A tyrosine in a loop of the target, a bacterial thioesterase, stood out at the modelled binding site, where the second complementarity-determining region (CDR2) of a nanobody gathered around it. Nothing was measured experimentally: all structures and outcomes were computational predictions. Residues were numbered sequentially along each chain, not by an antibody scheme.

The target sequence was: MKNKEIKVRGYHLDQFGHVNNVRYPEMLEEARYHFFDQFPGFFSRVEKAGFYLPLTHISIHYKKSSFLDDILDIRTRIASLGETKVTIHQTISIKGTDRVILEADVVSVAVSIKTGKRASIEGDLRAELESIIQACGE

The starting nanobody was: QVQLQESGGGLVQAGGSLRLSCKASGIIVSTNLMTWYRQAPGKERELVALIFGGRFARTVDSVKGRFTISRDNVQNTVYLEMNNLKPEDTAVYYCNALNLEDDEDYWGQGTQVTVSS

Here is the predicted structure of the unmutated complex.
Amino acid sequence: MKNKEIKVRGYHLDQFGHVNNVRYPEMLEEARYHFFDQFPGFFSRVEKAGFYLPLTHISIHYKKSSFLDDILDIRTRIASLGETKVTIHQTISIKGTDRVILEADVVSVAVSIKTGKRASIEGDLRAELESIIQACGE
Amino acid sequence: QVQLQESGGGLVQAGGSLRLSCKASGIIVSTNLMTWYRQAPGKERELVALIFGGRFARTVDSVKGRFTISRDNVQNTVYLEMNNLKPEDTAVYYCNALNLEDDEDYWGQGTQVTVSS
């Protein structure tokens, strides 16, 4: 799986020359779309399996700043698959280095289309999520 | 005290439009799963649309393209815009708020939508 790369531009920066903290959630979202684009039709299949997957929680641990012209390398993986939750783990690093800028956990909760209530992830949806985890090998 | 107050229902000719409102107090609509359900006479209550968080909004296939769910966080209100209404859309429409962390939910009293042919 290829990571999402984003080059830091002037419009990302705050008055101190660092990427503004509000830009990182947008970059993380773009990276999640890039990740799932590698499994074409995934979001449509979730709904065909009878589920909505609203995002309920994002936890971000900011470790280091990034600066103009840095190339951010954003790794996205499914970290865990619980009974009703999918947790995606994301890291942003400077490409070609071991400098980690942040780590994030992004949690979605399965909601039954039939009932509108929280539901167990099972059947075709669970099998596909497990297959995605195995395809990434990490 | 949590209250959900639906409004905007009524009688409309087929092909017409209505906008339902669900004004909430005692909870914050942006931190709850806000859902419209409907129940026609003799039928089970069914999900119509839901909205959660910043940009997660969905409508069921039977109303897709005709109904739009939206939210005004300042007014603490959720809307259901219903266009191209059909007689089969006739039902009592209920607003529901669900906290996805603890499964506690609240219901409004409902608003009648009647679509005449």
């Amino acid at each position: 799986m290829k990571n999402k790369e984003i080059k830091v531009r002037g419009y990302h920066l705050d008055q101190f020359g660092h990427v503004n903290n509000v830009r990182y959630p947008e970059m993380l979202e773009e990276a999640r779309y890039h990740f799932f684009d590698q499994f074409p039709g995934f979001f449509s299949r979730v709904e065909k399996a009878g589920f909505y997957l609203p995002l309920t929680h994002i936890s971000i641990h900011y470790k280091k700043s990034s600066f103009l012209d840095d190339i951010l390398d954003i790794r996205t993986r499914i970290a865990s698959l619980g009974e009703t939750k999918v947790t995606i783990h994301q890291t942003i690093s400077i490409k070609g280095t071991d400098r980690v800028i942040l780590e994030a956990d992004v949690v979605s909760v399965a909601v039954s289309i039939k009932t509108g209530k929280r539901a167990s992830i099972e059947g075709d949806l669970r099998a596909e999520l497990e297959s995605i985890i195995q395809a990434c090998g990490e | 005290q949590v209250q959900l107050q639906e409004s905007g229902g009524g009688l409309v000719q087929a092909g017409g439009s209505l906008r339902l409102s669900c004004k909430a107090s005692g909870i914050i609509v942006s931190t709850n799963l806000m859902t419209w359900y409907r129940q026609a006479p003799g039928k089970e209550r069914e999900l119509v649309a839901l909205i959660f968080g910043g940009r997660f909004a969905r409508t069921v296939d039977s109303v897709k393209g005709r109904f739009t769910i939206s939210r005004d966080n300042v007014q603490n209100t959720v809307y259901l815009e219903m266009n191209n209404l059909k007689p089969e859309d006739t039902a009592v429409y209920y607003c529901n708020a669900l906290n996805l962390e603890d499964d506690e939910d609240y219901w409004g009293q409902g608003t009648q939508v009647t679509v005449s042919s």

Binder Leu50, Phe56 and Arg58 lay against that tyrosine, target Tyr52, while binder Phe52 covered target Pro54, Leu55 and Thr56. In CDR3, Leu100 rested on target Thr56 and made a backbone hydrogen bond to target Arg118. Salt bridges joined binder Arg55, Arg58, Asp103 and Asp105 to target Glu29, Glu47, Arg118 and Lys117, respectively.

The first mutant, F56P, R58F and L100V, scored far below the starting design. It could not be placed reliably on the target. Proline removed the ring beside target Tyr52 and Pro54, and valine shortened the side chain on target Thr56, so lost packing was a plausible cause.

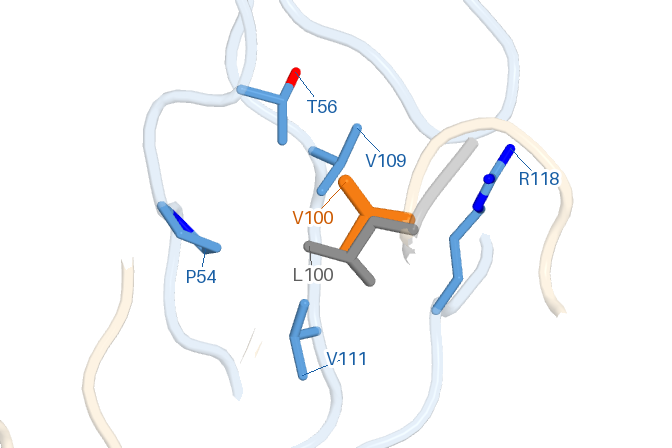
L100V is shown near target Thr56, Val109 and Val111, with the old side chain gray, the new one orange and target residues blue. Only one of the repeated predictions is pictured each time, with dashes for its possible hydrogen bonds; only those that persist from model to model count as bonds in the text.

Combining L50V, F52V and R58Y also scored far below the start. No dependable binding geometry emerged. The smaller valines may have left the target stretch from Tyr52 to Thr56 poorly covered.

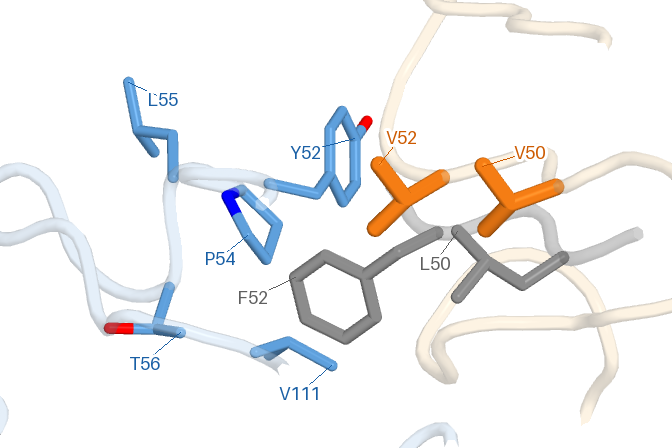
F52V and L50V are shown with target Tyr52, Pro54 and Thr56.

With R55G, L98H, L100R and E101D, the nanobody again scored far below the start. Its placement was uncertain, but glycine could not keep the salt bridge to target Glu29, and arginine brought a charge where leucine had packed.

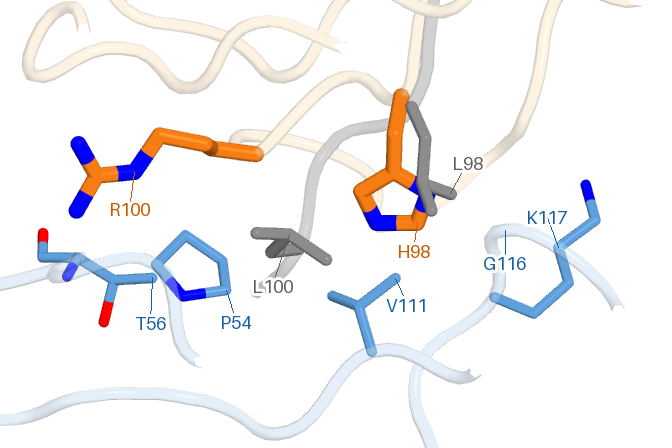
L100R and L98H are overlaid on the earlier pose, near target Thr56, Val111 and Lys117.

The mutant F52V, F56W and D103Y scored far below the starting design. It altered both rings that had met target Pro54 and removed the charge paired with target Arg118. Without a trustworthy model, these effects could not be separated.

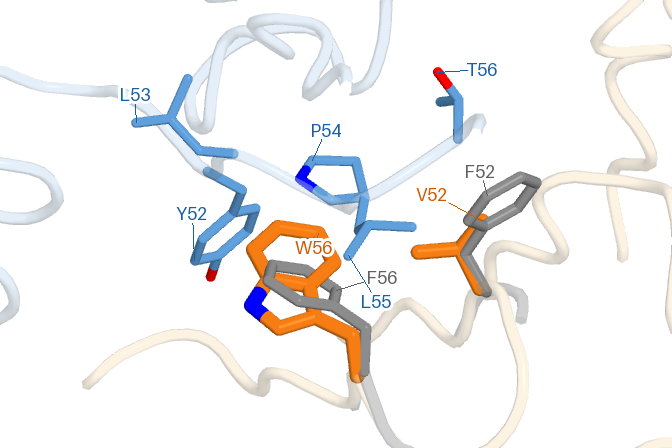
F56W and F52V are overlaid on the earlier pose, beside target Tyr52 through Thr56.

R55G, L100V and E101L together scored far below the start. The complex was poorly defined. Binder Glu101 had only grazed the target, so losing the bridge to target Glu29 or shortening the leucine seemed likelier causes.

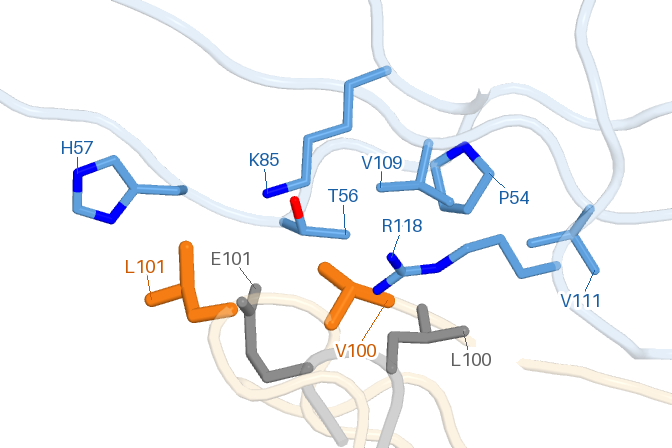
L100V and E101L are shown with target Thr56, Lys85 and Arg118.

The pair R58F and D103N scored above the start and was carried forward. Binder Phe58 packed against target Ile113, where arginine had met target Glu47 and Tyr52. Binder Asn103 stayed against target Arg118 without the salt bridge. Nearby, binder Phe52 shifted from target Leu55 and Thr56 toward Tyr52, and binder Leu47 met target Thr115. Both original salt bridges thus appeared dispensable, although neither swap could be credited alone.

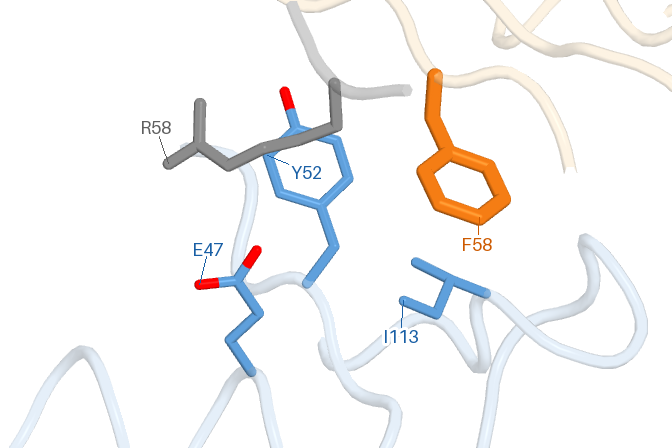
R58F is shown with target Glu47, Tyr52 and Ile113.

Adding F56L, F58H, D102E and D105E scored above that double mutant, and all four swaps were kept. Binder Leu56 preserved contact with target Tyr52, while binder His58, a ring with polar nitrogens, both packed against that tyrosine and hydrogen-bonded to it. Binder Glu105 restored a salt bridge to target Lys117 that the shorter aspartate had ceased to hold, whereas binder Glu102 remained marginal. Binder Tyr37 also gained a hydrogen bond to target Lys117, and binder Leu100 reached target Val109. The new polar contacts may have contributed to the gain.

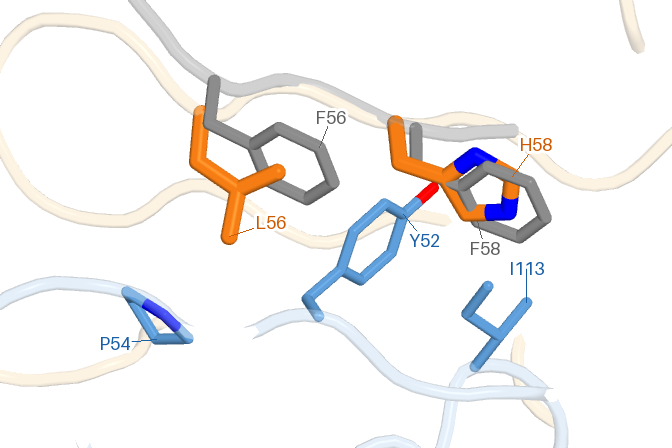
F58H and F56L are shown with target Tyr52, Pro54 and Ile113.

F52Y with L100D scored far below the best design so far. No reliable complex was predicted. Binder Leu100 had sat against target Thr56, Val109 and Val111, a largely nonpolar patch where burying a carboxylate would probably be costly.

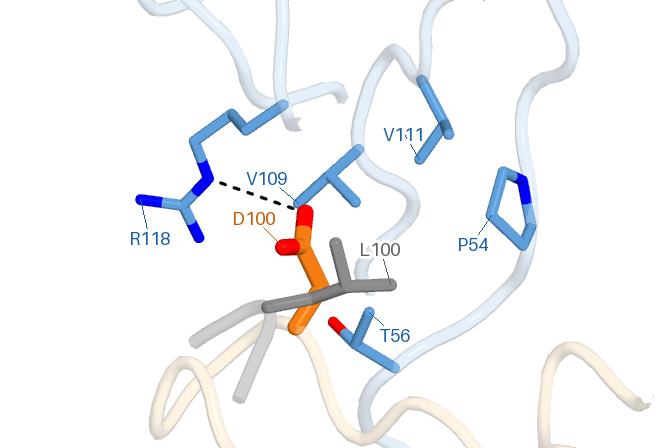
L100D is shown with target Thr56, Val109 and Val111.

The mutant L33K, T35F, F52L and L100F likewise scored far below the best design so far. Its position on the target was unresolved. Binder Leu33 and Leu100 had shared target Val111, which may have accommodated a charge or a bulky ring poorly.

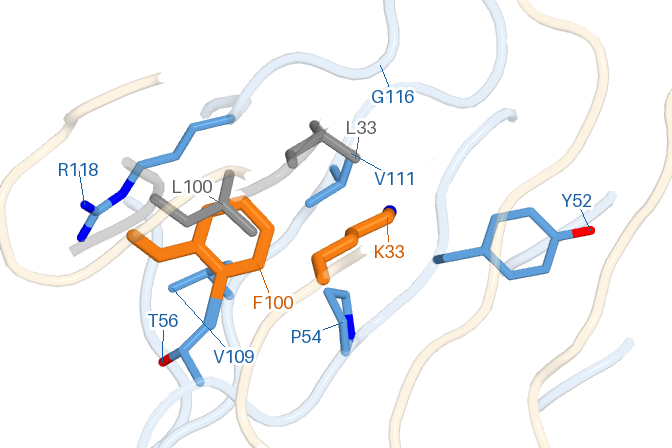
L100F and L33K are shown with target Val109, Val111 and Gly116.

F52Q, L56F and E102Y scored about level with the best design so far and were not retained. Binder Gln52 left target Pro54 and Thr56 for Tyr52, and binder Phe56 added contact with target Ile113. Binder His58 lost its hold on the tyrosine, while binder Tyr102 only brushed target Arg118. Gains and losses apparently balanced.

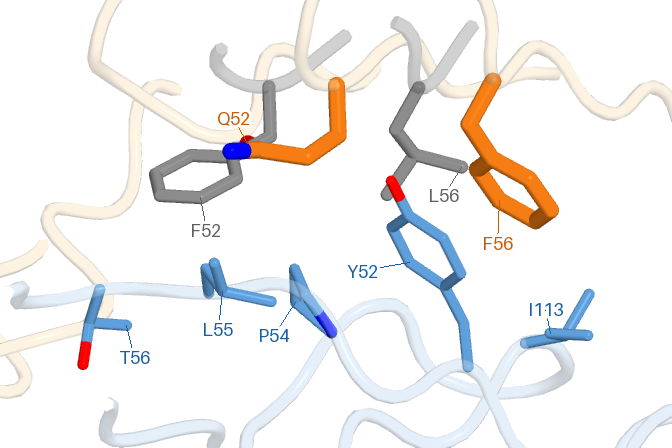
F52Q and L56F are shown with target Tyr52, Pro54 and Ile113.

The swaps N96E and E101T scored below the best design so far. Binder Glu96 gained a salt bridge to target Lys117. However, binder Glu101 had by now become well engaged, bridging to target Lys85 and both packing against and hydrogen-bonding to target Thr56. The short, neutral threonine kept only the backbone hydrogen bond to target Arg118, and these losses probably outweighed the new bridge.

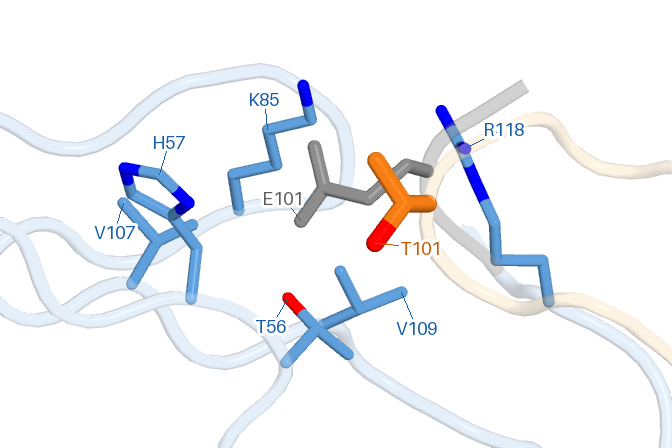
E101T is shown with target Thr56, Lys85 and Arg118.

With F52K and N103I, the nanobody scored far below the best design so far. It had no well-defined placement. A charge replaced the ring on target Pro54, and a branched hydrocarbon replaced the amide against target Arg118; either could have been responsible.

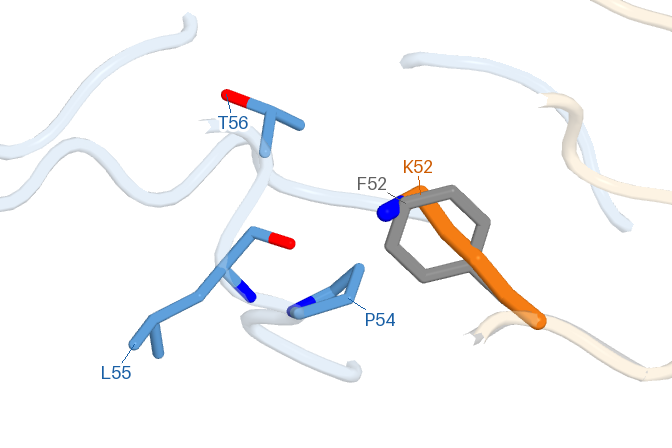
F52K is overlaid on the earlier pose, beside target Pro54, Leu55 and Thr56.

F52Y, H58L and N96Q also scored far below the best design so far. Leucine could not reproduce the histidine's hydrogen bond to target Tyr52, but the model was too uncertain to explain a drop this large.

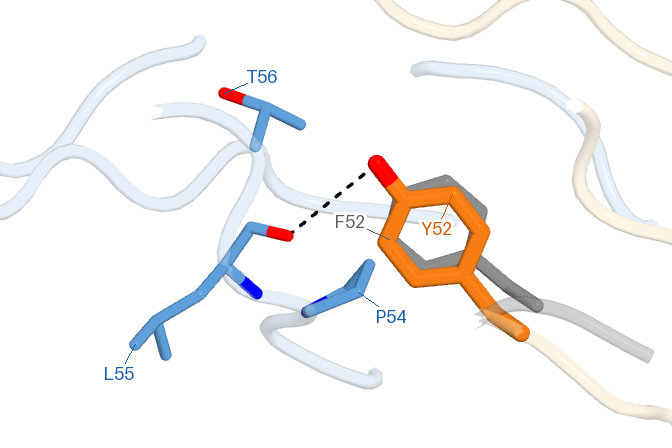
F52Y is shown with target Pro54, Leu55 and Thr56.

The combination L56F, L98F and L100K scored far below the best design so far. No convincing arrangement was found. Since phenylalanine had been tolerated at binder position 56, suspicion fell on the lysine facing the target's valines, or on the larger ring beside target Lys117.

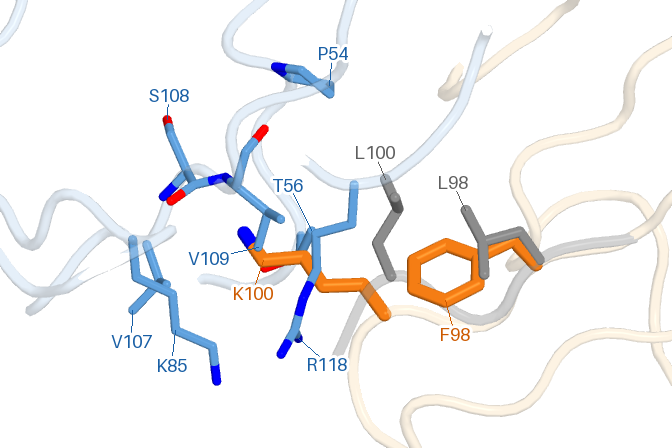
L100K and L98F are overlaid on the earlier pose, near target Thr56, Lys85 and Val109.

The mutant F52Y, H58G, E102L and E105D scored on a par with the best design so far, which stayed unchanged. The binder's new tyrosine kept contact with target Pro54 and hydrogen-bonded to the backbone of target Leu55, perhaps offsetting the contacts lost with the histidine. Binder Asp105 still paired with target Lys117, and binder Leu102 stayed peripheral. Neither F52Y nor the loss of binder His58 was therefore always damaging.

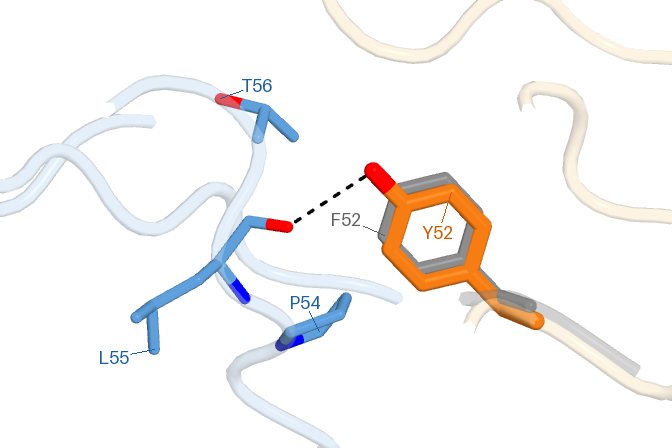
F52Y is shown beside target Pro54, Leu55 and Thr56.

L33F, F52Y, L56N and L98V scored far below the best design so far. The resulting geometry was unreliable. The replaced leucines had lain against target Val111, Tyr52 and Lys117, and changing their size or polarity together may have spoiled the fit.

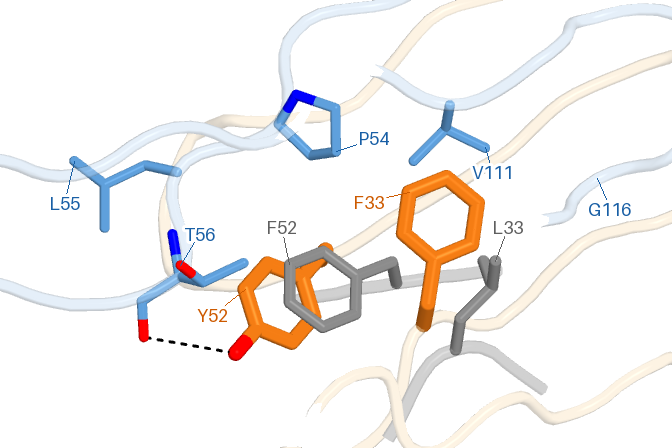
F52Y and L33F are shown with target Pro54, Thr56 and Val111.

I28T, G54E and A57V scored above the best design so far and were kept. None of these binder positions touched the target consistently before or after, so direct contacts did not explain the improvement.

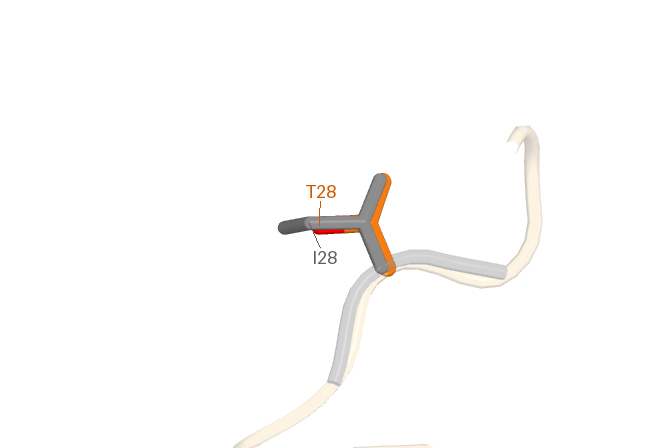
I28T is shown with no target residue close enough to be drawn.

This last mutant was the best overall and scored far above the start, with a moderately confident predicted interface. It carried I28T, G54E, F56L, A57V, R58H, D102E, D103N and D105E.

Its sequence was: QVQLQESGGGLVQAGGSLRLSCKASGITVSTNLMTWYRQAPGKERELVALIFGERLVHTVDSVKGRFTISRDNVQNTVYLEMNNLKPEDTAVYYCNALNLEENEEYWGQGTQVTVSS

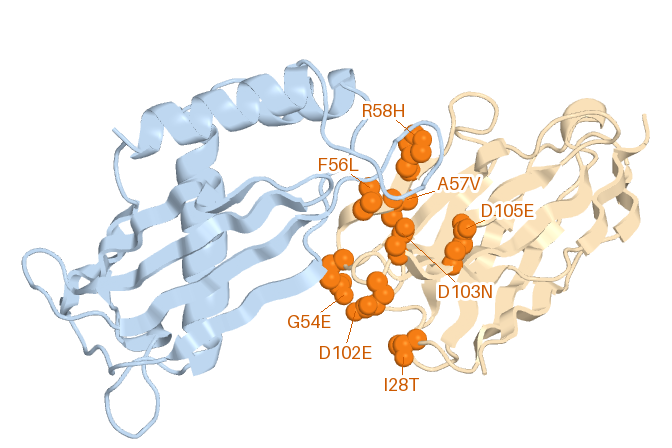
The final complex is shown with the target pale blue, the binder pale orange and side chains differing from the start as orange spheres.

Overall, the predictions favored a binder with leucine at position 100 against target Thr56, Val109 and Val111, supported by leucines at 33 and 98. Every mutant replacing any of these scored far below its parent, although always with other swaps present. Around this nonpolar center, they favored complementary charges: binder Glu101 for target Lys85, an acid at binder position 105 for target Lys117, and binder Arg55 for target Glu29. Binder Tyr37 added hydrogen bonds to target Thr115 and Lys117.

CDR2 allowed more variety. The preferred binder set Phe52 on target Pro54 and Thr56, with Leu56 and His58 around target Tyr52, but tyrosine or glutamine at binder position 52 was tolerated in some combinations. The predictions argued against charged, smaller or bulkier residues at binder position 100, aliphatic or positively charged ones at 52, and giving up the salt bridges to target Glu29 and Lys85.